# Mutations at a nanobody's interface with SdhE

The target was SdhE from Pseudomonadota, an assembly factor that helps attach FAD to succinate dehydrogenase. The site was a mostly helical surface with adjoining loop residues, where hydrophobic and charged side chains lay close together.

Target sequence: MYSEEDIRRLTWQSRRGMWELDLLFVPFMENHFRDQSVEDQDRFVKLLDCEDQELFLWFMQREKPADPDMERAVTVVLDCVRASKV

Starting nanobody: EVQLVESGGGVVQPGGSLRLSCAASGFTLRRYVMYWYRQAAGIERELIASILPDGTTFYVDSVKGRFTISRDNSENTMYLQMNSLRAEDTGLYYCTADPIEELISRVPLEDYWGQGTLVTVSS

This is the structural model for those sequences.
Amino acid sequence: MYSEEDIRRLTWQSRRGMWELDLLFVPFMENHFRDQSVEDQDRFVKLLDCEDQELFLWFMQREKPADPDMERAVTVVLDCVRASKV
Amino acid sequence: EVQLVESGGGVVQPGGSLRLSCAASGFTLRRYVMYWYRQAAGIERELIASILPDGTTFYVDSVKGRFTISRDNSENTMYLQMNSLRAEDTGLYYCTADPIEELISRVPLEDYWGQGTLVTVSS
């Protein structure tokens, strides 16, 4: 279970210092993270430990994660953020 | 019409240098992620370098420290400076681009690819 303190810490970690990834992670943390299952929350926390190069190429769909949990985490973020853009 | 044209390939000895160019027309590079791929005979294209709209660059380990990706938005051109070339760098080099909006778009975007420029590293 993620506390509000945990979510504040994760929100800070999710800002990678590049605006390209912030387009995904800022709205995801603000609007979607709390609503995910614990399992998908855990996958996202693990995703944040990956390097920015891997993350960017996965989200641009130029590379596919070898780990199915990371593939799921990428898909969840994309689906949530893209669904919010009407 | 959107086009990407690679140039600057050639034959060079091991340890040599080449500078590849990727000239874009039909769109402006400012909001695009640009990539270099290479393809050796008999294998699939591999990503080797990328440059983001904010200037961030990424490289695969095999070229890191030897290759430098850059771009000049005023000339609508991306470059790959290749130093300390090795025989295993031999291949056909392609550029491609994605609009950064692809991250947040539900609409599939088409890949734009050039025809490639050949680099041969041989003694």
């Amino acid at each position: 279970m993620y506390s509000e303190e945990d979510i504040r810490r994760l929100t800070w970690q999710s800002r990678r210092g590049m605006w390209e990834l912030d387009l995904l992670f800022v709205p995801f943390m603000e609007n979607h993270f709390r609503d995910q299952s614990v399992e998908d929350q855990d996958r996202f926390v693990k995703l944040l430990d990956c390097e920015d190069q891997e993350l960017f190429l996965w989200f641009m769909q130029r590379e596919k994660p070898a780990d199915p949990d990371m593939e799921r985490a990428v898909t969840v973020v994309l689906d949530c953020v893209r669904a919010s853009k009407v | 019409e959107v086009q990407l044209v690679e140039s600057g390939g050639g034959v060079v000895q091991p340890g040599g240098s080449l500078r590849l160019s990727c000239a874009a027309s039909g769109f402006t590079l400012r909001r695009y992620v640009m990539y270099w791929y290479r393809q050796a005979a008999g294998i699939e294209r591999e990503l080797i370098a990328s440059i983001l709209p904010d200037g961030t660059t990424f490289y695969v380990d095999s070229v890191k420290g030897r290759f430098t990706i850059s771009r000049d938005n005023s000339e609508n051109t991306m470059y790959l400076q290749m130093n300390s070339l090795r025989a295993e760098d031999t291949g056909l080099y392609y550029c491609t681009a994605d609009p950064i909006e692809e991250l947040i778009s539900r609409v599939p975007l088409e890949d734009y690819w050039g025809q490639g420029t050949l680099v041969t590293v041989s003694s």

The structures and outcomes described here were computed, not measured, and remain plausible but unverified predictions. Residues were numbered sequentially along each chain, not by an antibody scheme. Each mutant was built on and compared with the reference, meaning the best design up to that point.

## CDR3 near target Arg82

The Arg106Pro form of the binder was predicted to grip the target more tightly, and it became the reference. In CDR3, Arg106 had rested against target Arg82. Proline lay against target Lys85 instead, and binder Ile104 gained contact with target Leu23. Removing a positive charge beside an arginine may have helped, as may stiffening the loop.

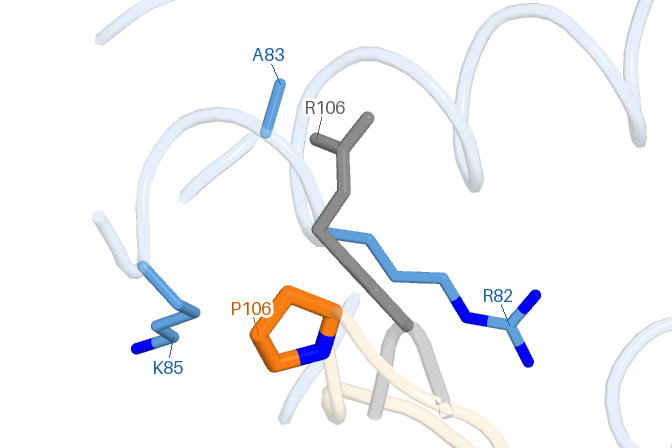
Arg106Pro near target Arg82, Ala83 and Lys85, with the old side chain in gray, the new one in orange and target residues in blue. These views use one predicted model apiece and draw its polar contacts as dashes; the description keeps to bonds found in a majority of the models.

Benchmarked against that reference, Glu102Lys ranked higher for predicted binding and was carried forward. This CDR3 position kept its backbone hydrogen bond to target Arg82, while the lysine also packed against target Met60 and hydrogen-bonded to its backbone. These additions apparently outweighed the cost of bringing a positive charge near target Arg62.

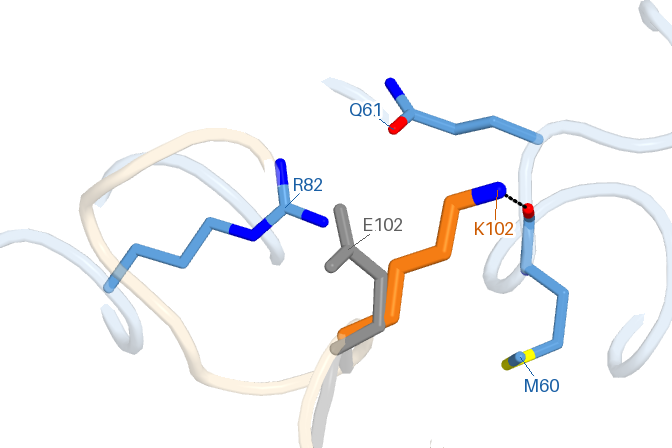
Glu102Lys with target Met60, Gln61 and Arg82.

## Around target Phe56 and Met60

For binding to the target, Phe58Arg in CDR2 was predicted to be detrimental. The phenyl ring had touched target Met18, Asp52, Gln53 and Phe56, whereas arginine reached only Gln53. Binder Leu52 and Pro53 also lost contact with target Glu20 and Trp19, respectively. A flexible, charged chain seemed a poor substitute for a broad aromatic face.

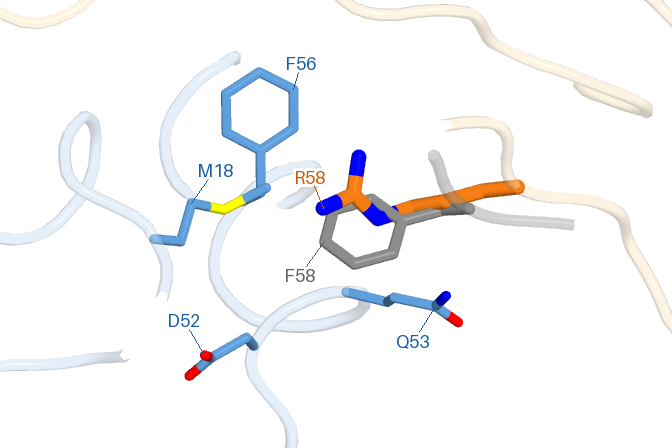
Phe58Arg with target Met18, Asp52, Gln53 and Phe56.

Next came Lys102Val, which tended to worsen modelled binding. Valine still touched target Met60, but its side chain could not hydrogen-bond to that residue's backbone. Neighbouring binder Leu103 also lost its backbone bond to target Arg82. Hydrophobic contact alone appeared unable to replace lysine's reach and amino group, and Lys102 stayed.

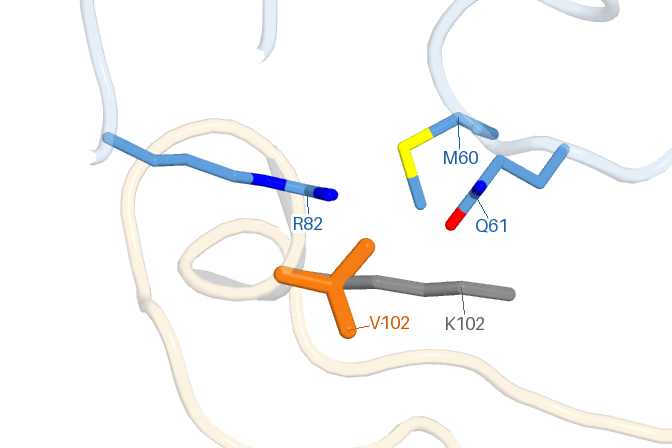
Lys102Val beside target Met60, Gln61 and Arg82.

In our computational screen, Ile100Ala was predicted to weaken binding greatly. From CDR3, isoleucine had spanned target Trp19, Glu20 and Phe56, while alanine touched only Trp19. Binder Pro53 and Asp54 lost their packing against that tryptophan too. The truncation probably left a cavity and loosened the fit of the adjacent CDR2.

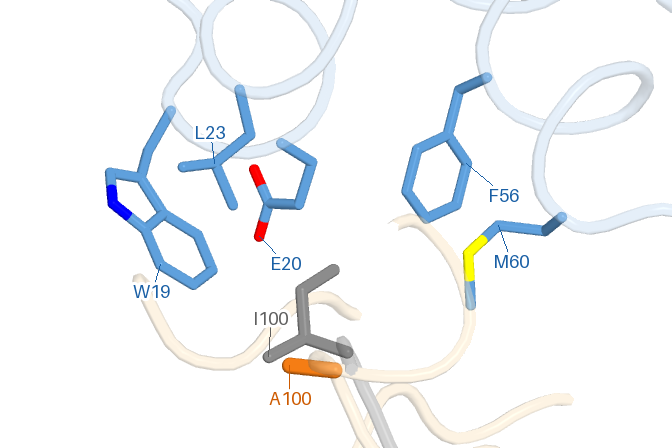
Ile100Ala among target Trp19, Glu20, Leu23, Phe56 and Met60.

## Target Arg62 and the preceding helix

The Asp98Trp mutant was expected to hold the target far less tightly. In the reference, this CDR3 aspartate lay against target Met60 and formed a salt bridge with target Arg62. The mutant could not be placed reliably on the target, so its contacts were unknown. Lost charge pairing and the bulk of the indole were both plausible causes.

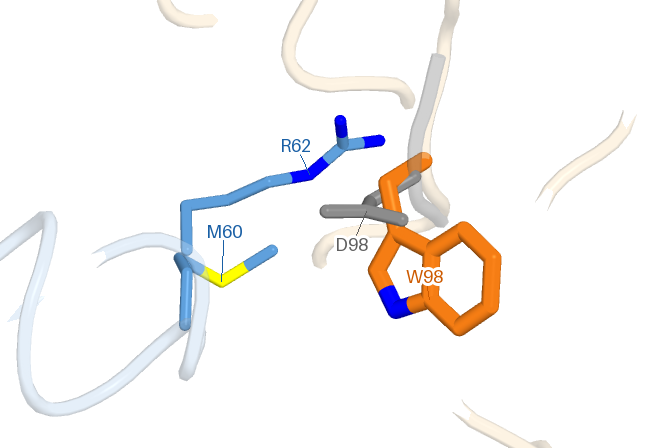
Asp98Trp, laid onto the earlier design's pose, with target Met60 and Arg62.

Compared with the reference, Tyr35Thr in CDR1 ranked lower for predicted binding. Tyrosine had leaned against target Arg62, but the shorter threonine made no lasting target contact. Binder Thr96 lost its hold on the same arginine, and binder Lys102 its bond to the backbone of target Met60. Binder Ile104 newly met target Val81, apparently too little to replace the ring's support.

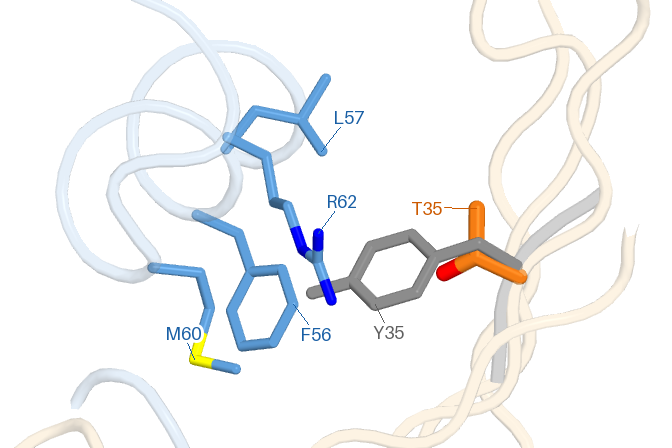
Tyr35Thr with target Phe56, Leu57, Met60 and Arg62.

The computed effect of Phe58Glu on binding was unfavorable. Like arginine, glutamate retained target Gln53 but gave up Met18, Asp52 and Phe56. The same neighbouring CDR2 contacts disappeared, although framework Leu47 gained contact with target Glu63. Since both charges fared worse, loss of the ring was the likely common cause.

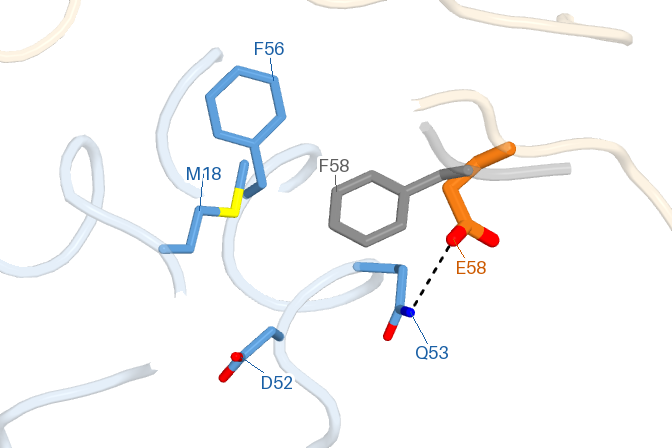
Phe58Glu beside target Met18, Asp52, Gln53 and Phe56.

Asp111Glu, in CDR3, left modelled binding about the same. Both acids formed a salt bridge with target Arg62, suggesting that the position could accommodate an extra methylene while the carboxylate remained. The reference kept Asp111.

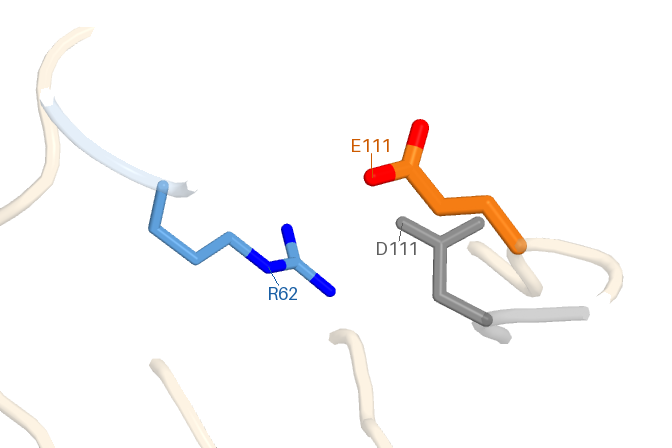
Asp111Glu with target Arg62.

At the same position, Asp111Trp was predicted to weaken binding. Tryptophan only grazed target Arg62, and the salt bridge was gone. Read alongside the glutamate mutant, this suggested that negative charge mattered more here than exact length, and that a large ring could not stand in for it.

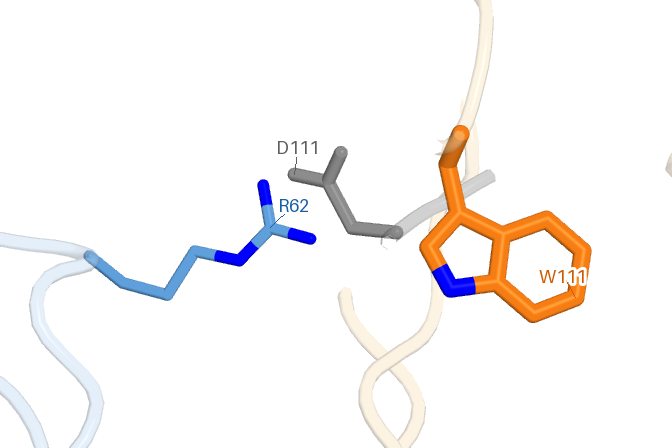
Asp111Trp near target Arg62, with the old binder laid onto the new pose.

## CDR2 at target Glu20

The Asp54Ser form was predicted to bind more tightly and became the reference. Aspartate had packed against target Trp19 and Glu20, placing its negative charge near that of Glu20. Serine gave up the packing, kept the backbone hydrogen bond to Glu20 and added a side-chain bond to it. Exchanging repulsion for a small hydrogen-bond donor probably accounted for the gain.

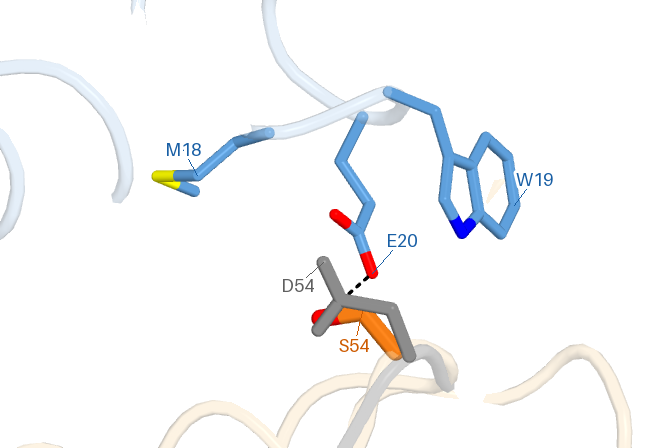
Asp54Ser with target Met18, Trp19 and Glu20.

Set against the updated reference, Leu52Arg ranked lower for computed binding. Leucine had touched target Glu20 and Phe56. Arginine kept Phe56, reached target Met18 and formed a salt bridge with Glu20. However, binder Pro53 lost its packing against target Trp19 and Glu20, and framework Tyr37 lost its hydrogen bond to target Arg62. The new ion pair seemed to come at the expense of the surrounding fit.

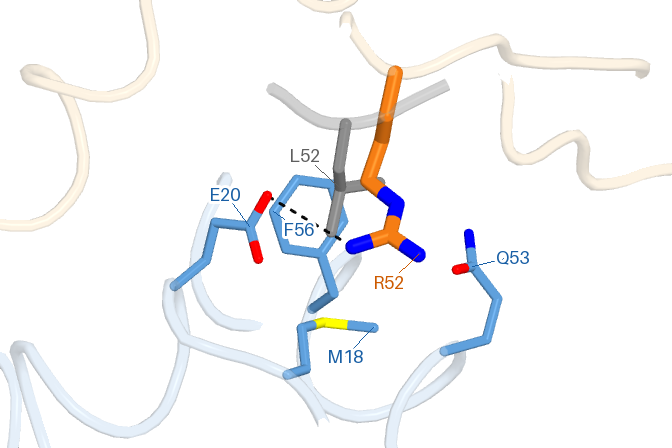
Leu52Arg among target Met18, Glu20, Gln53 and Phe56.

## CDR3 across target Met60, Arg62 and Arg82

For modelled binding, Lys102Leu was detrimental. Leucine preserved contact with target Met60 but lost the hydrogen bond to its backbone, and binder Leu103 again lost its bond to target Arg82. A longer hydrophobe thus repeated valine's pattern, strengthening the inference that lysine's polar tip mattered.

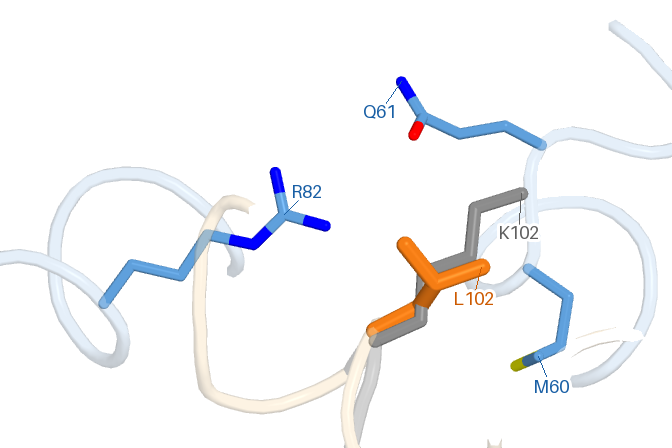
Lys102Leu with target Met60, Gln61 and Arg82.

Asp98Val tended to worsen binding in the predictions. Valine still sat against target Met60 but could not pair with target Arg62. Binder Thr96 also lost its contacts with that arginine, and binder Lys102 its bond to the Met60 backbone. Because valine is close to aspartate in size, the result pointed to a need for the carboxylate itself.

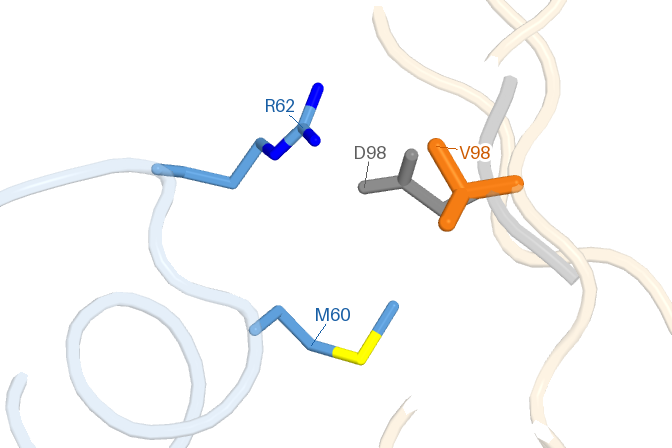
Asp98Val beside target Met60 and Arg62.

In the screen, Ser105Ile was predicted to reduce binding. Both side chains merely brushed target Arg82, so the local contacts did not explain the result. Elsewhere, binder Tyr37 and Thr96 lost their hydrogen bonds to target Arg62, possibly because the branched residue altered how CDR3 sat.

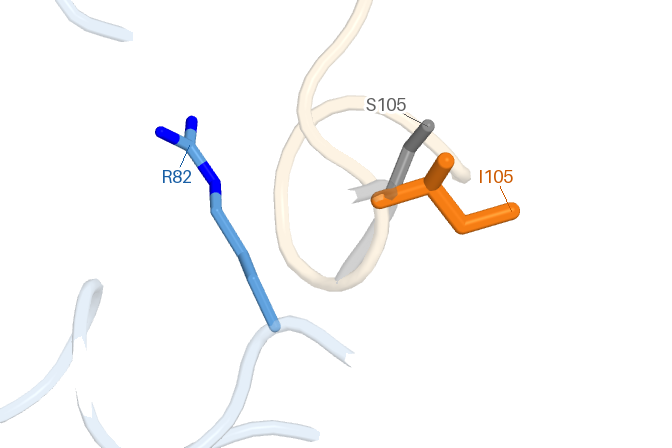
Ser105Ile with target Arg82.

## CDR1 and CDR2 side chains

The Tyr35Glu form was expected to grip the target less tightly. Glutamate replaced the ring's packing against target Arg62 with a salt bridge, but binder Thr96 lost its contacts there. Framework Leu47 switched from target Leu57 to Arg62, and binder Leu52 picked up target Met18. As with threonine, removing the ring appeared to disturb the arrangement around the arginine, even with a complementary charge in its place.

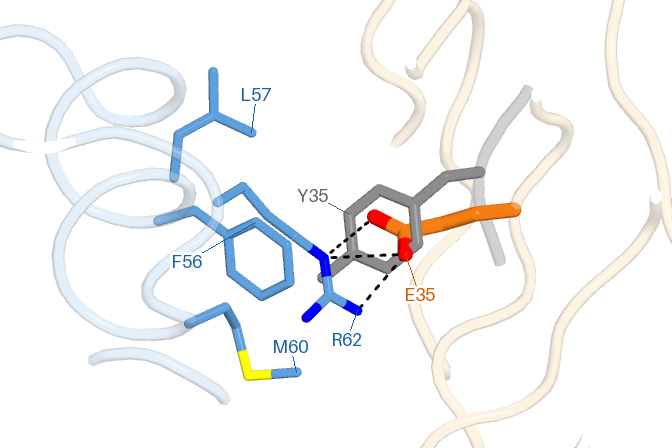
Tyr35Glu with target Phe56, Leu57, Met60 and Arg62.

Relative to the reference, Leu52Ile ranked lower for predicted binding. Isoleucine kept target Glu20 and Phe56 and added Met18, while binder Phe58 lost contact with target Asp52. These small changes offered no firm explanation, although both replacements at position 52 cost another CDR2 residue some packing, hinting that leucine's shape suited its neighbours.

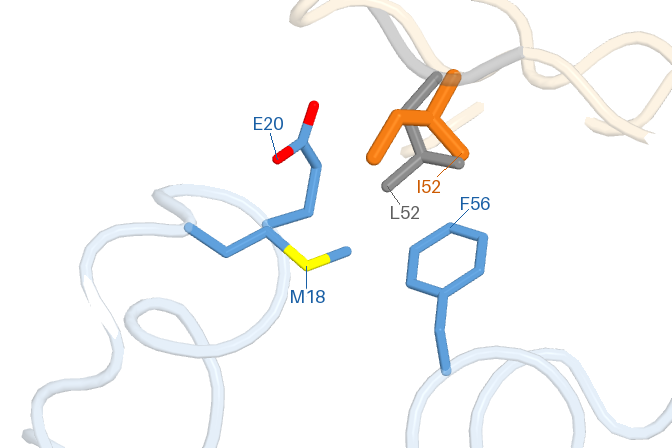
Leu52Ile beside target Met18, Glu20 and Phe56.

## The whole interface

The best design carried Arg106Pro, Glu102Lys and Asp54Ser. It ranked far above the start for predicted binding, and its interface was modelled with confidence.

Final nanobody: EVQLVESGGGVVQPGGSLRLSCAASGFTLRRYVMYWYRQAAGIERELIASILPSGTTFYVDSVKGRFTISRDNSENTMYLQMNSLRAEDTGLYYCTADPIEKLISPVPLEDYWGQGTLVTVSS

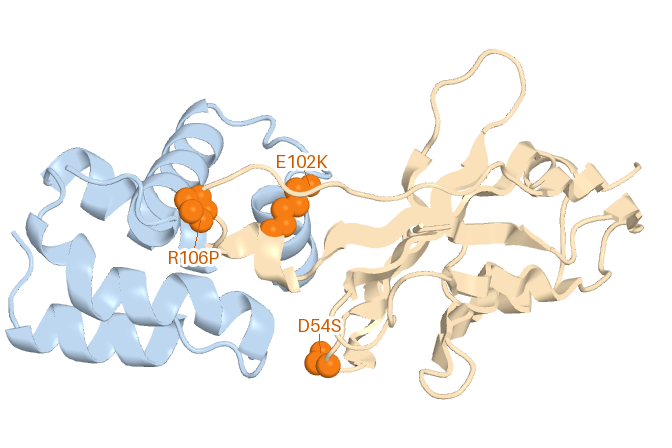
The final complex, with the target in pale blue, the binder in pale orange and side chains that differ from the start as orange spheres.

The predictions favored a binder that covered the target's Trp19, Phe56 and Met60 surface with well-fitted hydrophobic side chains: isoleucine at 100, an aromatic ring at 58 and leucine at 52. Binder Val33, Pro53 and Leu103 also contacted this surface but were not varied. Around target Arg62, the preferred binder residues were aspartate at 98, either acid at 111 and tyrosine at 35, accompanied by hydrogen bonds from Tyr37 and Thr96.

Elsewhere, the predictions favored a small, neutral donor at binder position 54 facing target Glu20, a lysine at 102 able to reach the backbone of target Met60, and proline over arginine at 106 near target Arg82 and Lys85. On the binder, they argued against truncating Ile100, replacing the rings at 35 and 58 with small or charged residues, and putting hydrophobic side chains at 98, 102, 105 or 111. They also disfavored new salt bridges that displaced existing packing.